The target is a periplasmic protein from Prevotella: MKKIVLTMVALLSMNLAYAGSGIAAPADEAKVYDMSVNYRKLGMCLGLDYDQMDAVEMIHKRFCDDMMEAAAAEKDKQEELLQKAVLRDLRYMRAVLDQRQYRKYQQLLNVTLRNRGLIK

The starting binder is a nanobody, numbered sequentially along its chain: QVQLQESGGGLVQAGDSLRLSCTTSGSISRFFLIGWFRQAPGEEREFGASIFRNGKTAYADSVKGRFTISRDNAKNTVYLQMNSLKAEDTAVYYCAALPPRRYADPPDLFYWGQGTQVTVSS

Predicted structure:
Amino acid sequence: MKKIVLTMVALLSMNLAYAGSGIAAPADEAKVYDMSVNYRKLGMCLGLDYDQMDAVEMIHKRFCDDMMEAAAAEKDKQEELLQKAVLRDLRYMRAVLDQRQYRKYQQLLNVTLRNRGLIK
Amino acid sequence: QVQLQESGGGLVQAGDSLRLSCTTSGSISRFFLIGWFRQAPGEEREFGASIFRNGKTAYADSVKGRFTISRDNAKNTVYLQMNSLKAEDTAVYYCAALPPRRYADPPDLFYWGQGTQVTVSS
Repeated sequence: MKKIVLTMVALLSMNLAYAGSGIAAPADEAKVYDMSVNYRKLGMCLGLDYDQMDAVEMIHKRFCDDMMEAAAAEKDKQEELLQKAVLRDLRYMRAVLDQRQYRKYQQLLNVTLRNRGLIK
Repeated sequence: QVQLQESGGGLVQAGDSLRLSCTTSGSISRFFLIGWFRQAPGEEREFGASIFRNGKTAYADSVKGRFTISRDNAKNTVYLQMNSLKAEDTAVYYCAALPPRRYADPPDLFYWGQGTQVTVSS
């Protein structure tokens, strides 16, 4: 449990650690929406083959763009746009990942969003 | 510009079978995967089945064992054979294709068909 959580945090928190590193970044809403990852490490964590790697990178990069769009929106629209971005990302990932890979991706995403304060 | 055209939808009775077709305007083998999503009234569009370029298939739990996805590269067509249909299978069925990165259109990534209605009366 702890080992798996630390691995997930390391894979995604390369940018999380930057955002939460004690830099005086006040509630900088844009930084917490940055979902950038190291795709090679993500692929190794999920056990992706070559076609899955390319598809996951394409889908996740679109997700990153959607999240930055949510960050740039008016505050009263941000939660709606975030929810739409997450639902689209997971819908597409479900078509590309097998059930074990998808479940692990969901866990990683949920931990990241919760740690960023974007979901409860 | 990729075009996907679904056909084969219709009204059937519970327990019947139906075969959907999705024909592409270009070579089907260029896509990483082609699949079927479905959307019941008032619901989110949900994954049904997919077939990868390498022939591997995946199914949602709700359709596994009843639906079979297949393809015919010579006809640039993907099929969804739907057996033992239930009322809850009533939905608009959409064909979707994920192209390689060099052919992706950034706004949506997937190319979508117009949808074909499947209605299962009980």

Every structure and binding effect described here is a computational prediction, not a measurement.

The first step replaces F with L at position 52, in the binder's CDR2 loop, and the result is predicted to outperform the starting design. F52 rests against the target's V96, whereas the smaller leucine only grazes Q52, A95 and V96. Nearby, the binder's N54 gains a hydrogen bond to the target's D49, so less bulk may let the loop settle more comfortably. L52 is carried forward.

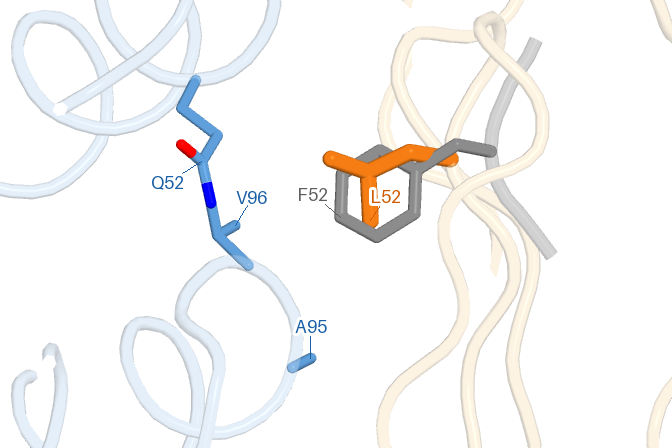
F to L at position 52, with the old side chain in gray, the new one in orange and the target's Q52, A95 and V96 in blue. Dashes in these pictures mark polar contacts in a single prediction; the text goes by what most predictions agree on, which may be fewer bonds.

Next comes R to S at position 101, in CDR3. Set against the best design so far, this variant is predicted to bind about equally well. The arginine lies near the target's K61, another positive charge, while serine just brushes the target's M58. Removing that possible repulsion brings no clear benefit, and R101 stays.

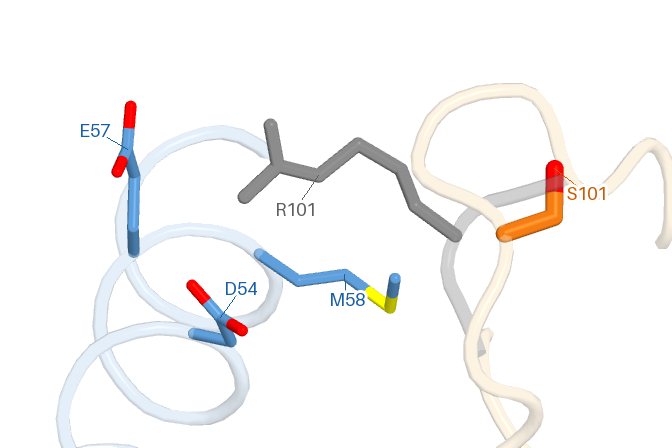
R to S at position 101, with the target's D54, E57 and M58.

With P to G at position 100, also in CDR3, predicted binding appears unaffected. Both residues make only glancing contact with the target's M58. Glycine allows a more flexible backbone, and the binder's R101 picks up a salt bridge to the target's D54, but the replacement is not kept.

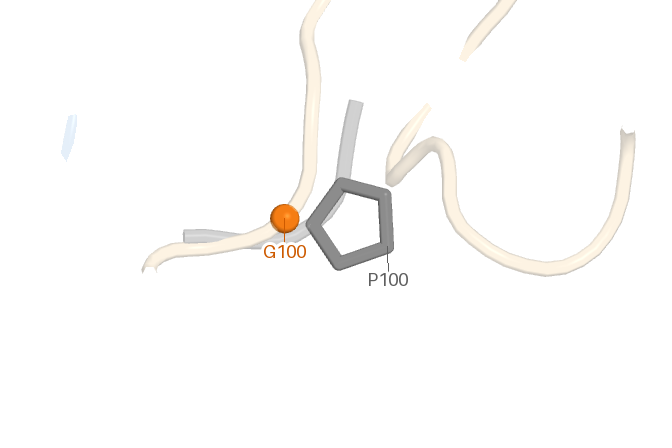
P to G at position 100, with no target residue close enough to be drawn.

The binder bearing N to K at position 54, in CDR2, is expected to perform like the best design so far. The hydrogen bond to the target's D49 gives way to packing and a backbone hydrogen bond with D51, which the binder's L52 now also meets. However, the binder's R53 and D108 lose their salt bridges to the target's D51 and R88. Gains and losses may cancel, and N54 remains.

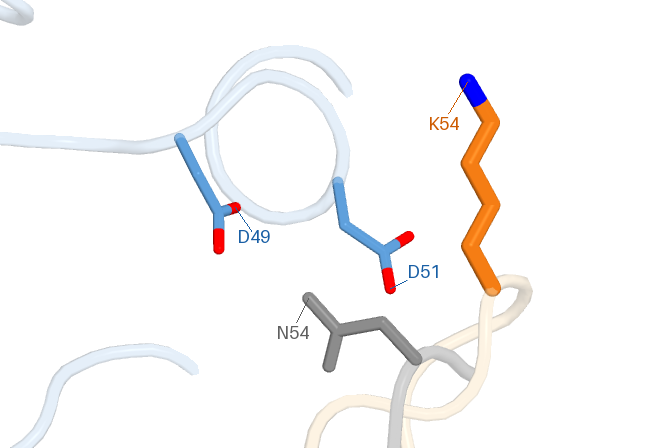
N to K at position 54, beside the target's D49 and D51.

The variant with K to R at position 56, in CDR2, is modelled as roughly equivalent to the best design so far. Lysine forms a salt bridge with the target's D49. Arginine's broader charged group keeps that pairing and adds the target's D98, while the side chain lies against Q52. The richer contacts give no clear advantage here, so the replacement is set aside.

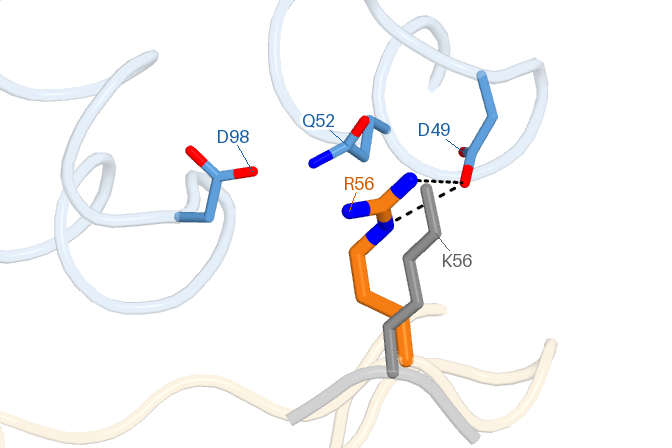
K to R at position 56, among the target's D49, Q52 and D98.

In the presence of L to F at position 109, in CDR3, computed binding appears diminished. Leucine nestles against the target's M58, I59 and R62, but phenylalanine holds on to only R62. Both are hydrophobic, which suggests that a rigid, flat ring fits this stretch of helix less well than a branched chain. L109 stays.

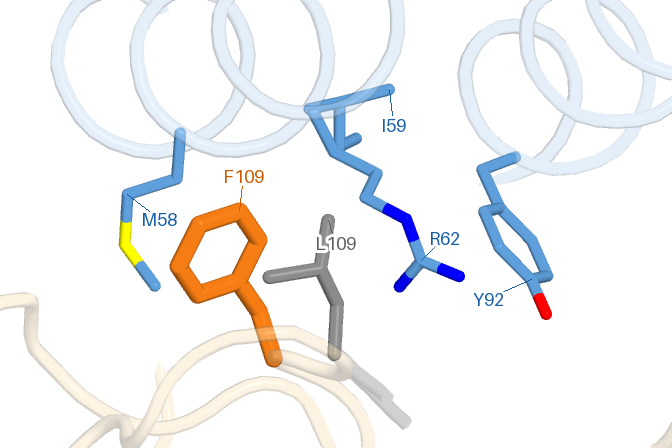
L to F at position 109, with the target's M58, I59, R62 and Y92.

The following step pairs K to Y at position 56, in CDR2, with L to V at position 98, in CDR3. This binder is predicted to underperform the best design so far. Tyrosine gives up the salt bridge to the target's D49, instead leaning on the target's D98 and hydrogen bonding to the backbone of Q99. The binder's L98 sits against the target's A55 and M58, while the shorter valine hardly reaches A55. Other contacts shift too, including the loss of a backbone hydrogen bond between the binder's P107 and the target's R62. Either replacement could be responsible, and neither is kept.

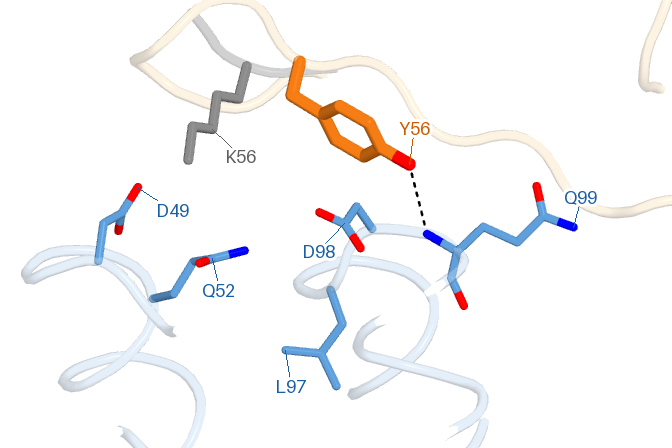
K to Y at position 56, with the target's D49, Q52, L97, D98 and Q99.

The variant with L to G at position 33, in CDR1, is a weaker predicted binder than the best design so far. Leucine covers the target's A95 and V96, and glycine, lacking a side chain, makes no lasting contact. The binder's R101 gains a salt bridge to the target's D54 and its F110 reaches the target's A95, but these apparently cannot make up for the lost hydrophobic packing. L33 is retained.

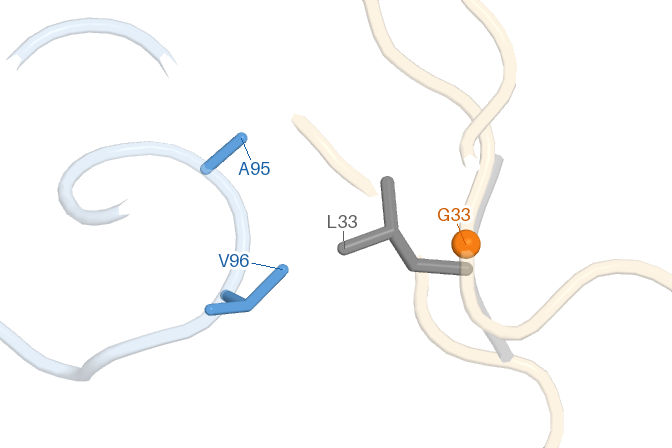
L to G at position 33, facing the target's A95 and V96.

With L to A at position 33 and S to I at position 50, in CDR1 and CDR2, modelled binding appears greatly diminished. Alanine only skims the target's V96. Isoleucine still touches the target's A95, but has no hydroxyl to repeat serine's hydrogen bond to that residue's backbone. Although the binder's L52 now presses on the target's V96, the pair is dropped. Both losses plausibly matter, but their shares cannot be separated.

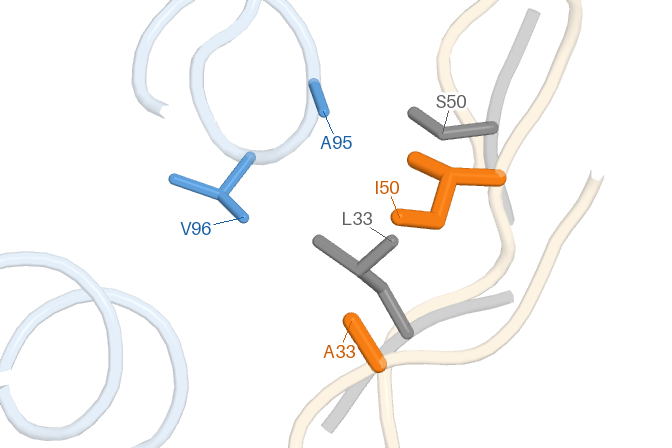
L to A at position 33 and S to I at position 50, with the target's A95 and V96.

The binder bearing I to T at position 34, in CDR1, together with K to R at position 56 is predicted to outperform the best design so far. R56 again bridges the target's D49 and D98 and rests on Q52, while neither residue at position 34 makes steady contact. The binder's R53 gains packing against the target's D51, and its D108 loses the salt bridge to the target's R88. Since R56 alone makes little difference, T34 seems to contribute, by itself or in combination, though the contacts do not show how. Both are carried forward.

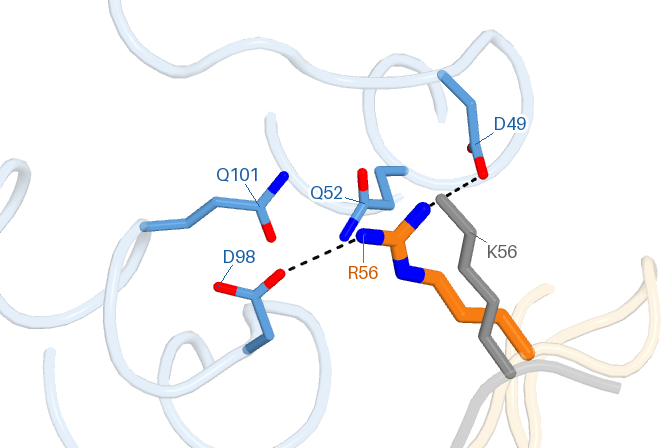
K to R at position 56, with the target's D49, Q52, D98 and Q101.

Set against this new best design, the variant with F to S at position 32, in CDR1, is a stronger predicted binder. Phenylalanine lies across the target's D54, A55 and M58, whereas serine hydrogen bonds to D54. The binder's R101 also pairs with that aspartate, and its L52 settles against the target's D51 and Q52, though its L109 loses packing on the target's M58. A small polar group may suit this acidic spot better than a bulky ring. S32 is kept.

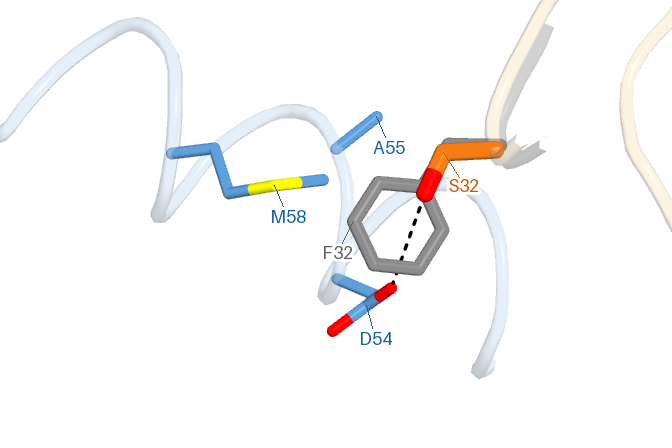
F to S at position 32, beside the target's D54, A55 and M58.

With A to L at position 104, in CDR3, computed binding appears unchanged. Neither residue has a consistent contact with the target, so the larger side chain seems to find nothing to grip. A104 stays.

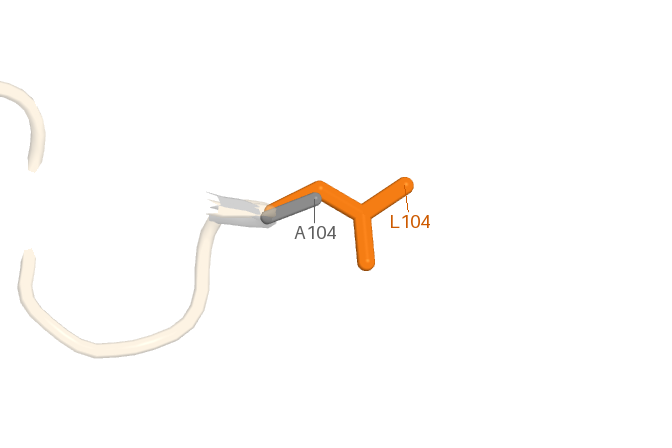
A to L at position 104, with no target residue near enough to show.

The binder bearing L to F at position 52 and A to Y at position 104 is predicted to fall far short of the best design so far. Phenylalanine touches the target's D51, Q52 and V96 just as leucine does, and Y104 makes no steady contact. Despite some added packing elsewhere, the binder's R53 loses its salt bridges to the target's D51 and D54, and its N54 loses the hydrogen bond to the target's D49. This echoes the first step and suggests that the ring disturbs CDR2's polar contacts, although an effect of Y104 cannot be excluded. Neither replacement is kept.

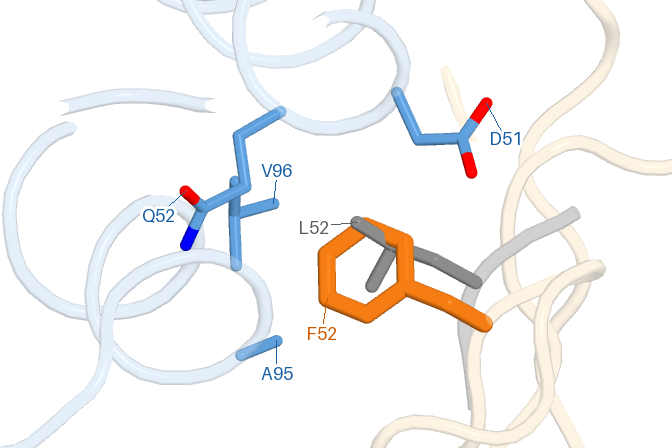
L to F at position 52, with the target's D51, Q52, A95 and V96.

The variant with F to I at position 110, in CDR3, is expected to bind about as well as the best design so far. Phenylalanine contacts the target's I59 and Y92, while isoleucine keeps only Y92. Reaching I59 from this position therefore looks dispensable, but with nothing gained, F110 remains.

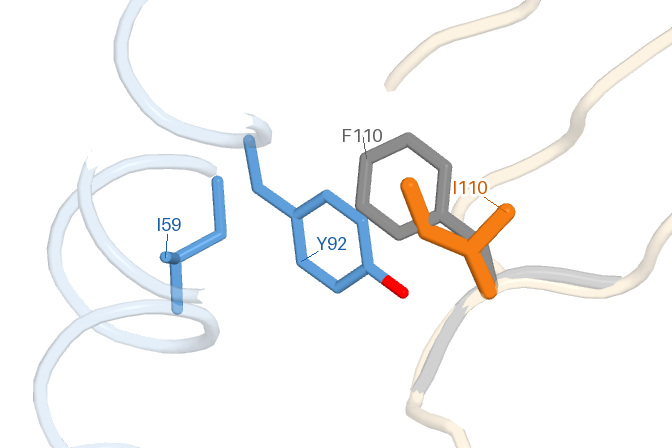
F to I at position 110, next to the target's I59 and Y92.

In the presence of Y to R at position 59, in CDR2, predicted binding appears unaffected. Both residues hydrogen bond to the target's R94 through their backbone, which probably explains why the side chain can change. Y59 is retained.

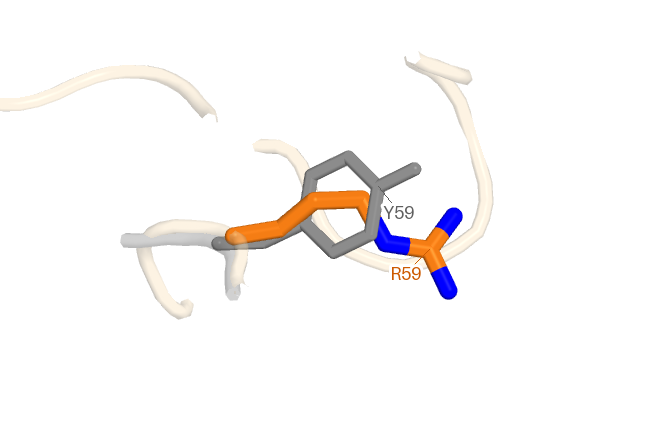
Y to R at position 59, with no target residue close enough to be drawn.

The best design overall carries F to S at position 32, I to T at position 34, F to L at position 52 and K to R at position 56. It is predicted to bind far better than the starting design, with a confidently modelled interface.

Its sequence is: QVQLQESGGGLVQAGDSLRLSCTTSGSISRFSLTGWFRQAPGEEREFGASILRNGRTAYADSVKGRFTISRDNAKNTVYLQMNSLKAEDTAVYYCAALPPRRYADPPDLFYWGQGTQVTVSS

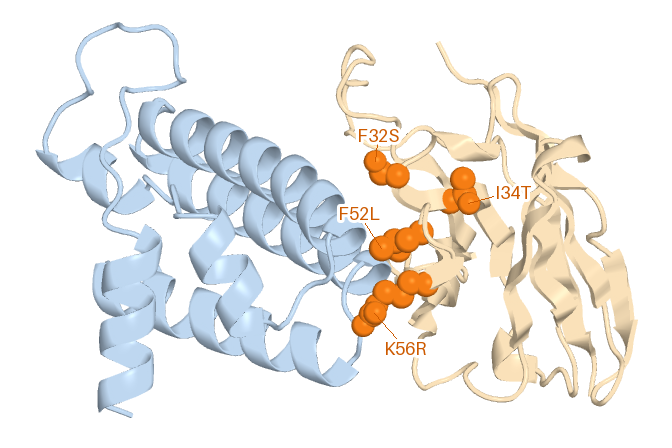
The whole final complex, with the target in pale blue, the binder in pale orange and the side chains that differ from the start as orange spheres.

Against this target, the predictions favor polar and positive side chains facing its acidic residues. The binder's S32, R53, N54, R56 and R101 together engage the target's D49, D51, D54, E57 and D98, and leucine at binder position 52 seems to accommodate that network better than phenylalanine. R56 is favored in company with T34, but shows no gain alone.

On the target's hydrophobic surfaces, the predictions favor well-fitted leucines: the binder's L33 on the target's A95 and V96, and its L98 and L109 along the target helix from A55 to R62. The binder's S50 supplies a small hydrogen bond donor for the backbone of the target's A95, and either F or I at binder position 110 can cover the target's Y92. The predictions argue against removing the side chain at binder position 33 or placing phenylalanine at 32, 52 or 109. More tentatively, since the evidence comes from paired replacements, they also discourage a bulky nonpolar residue at 50, losing the charge at 56 or shortening the side chain at 98.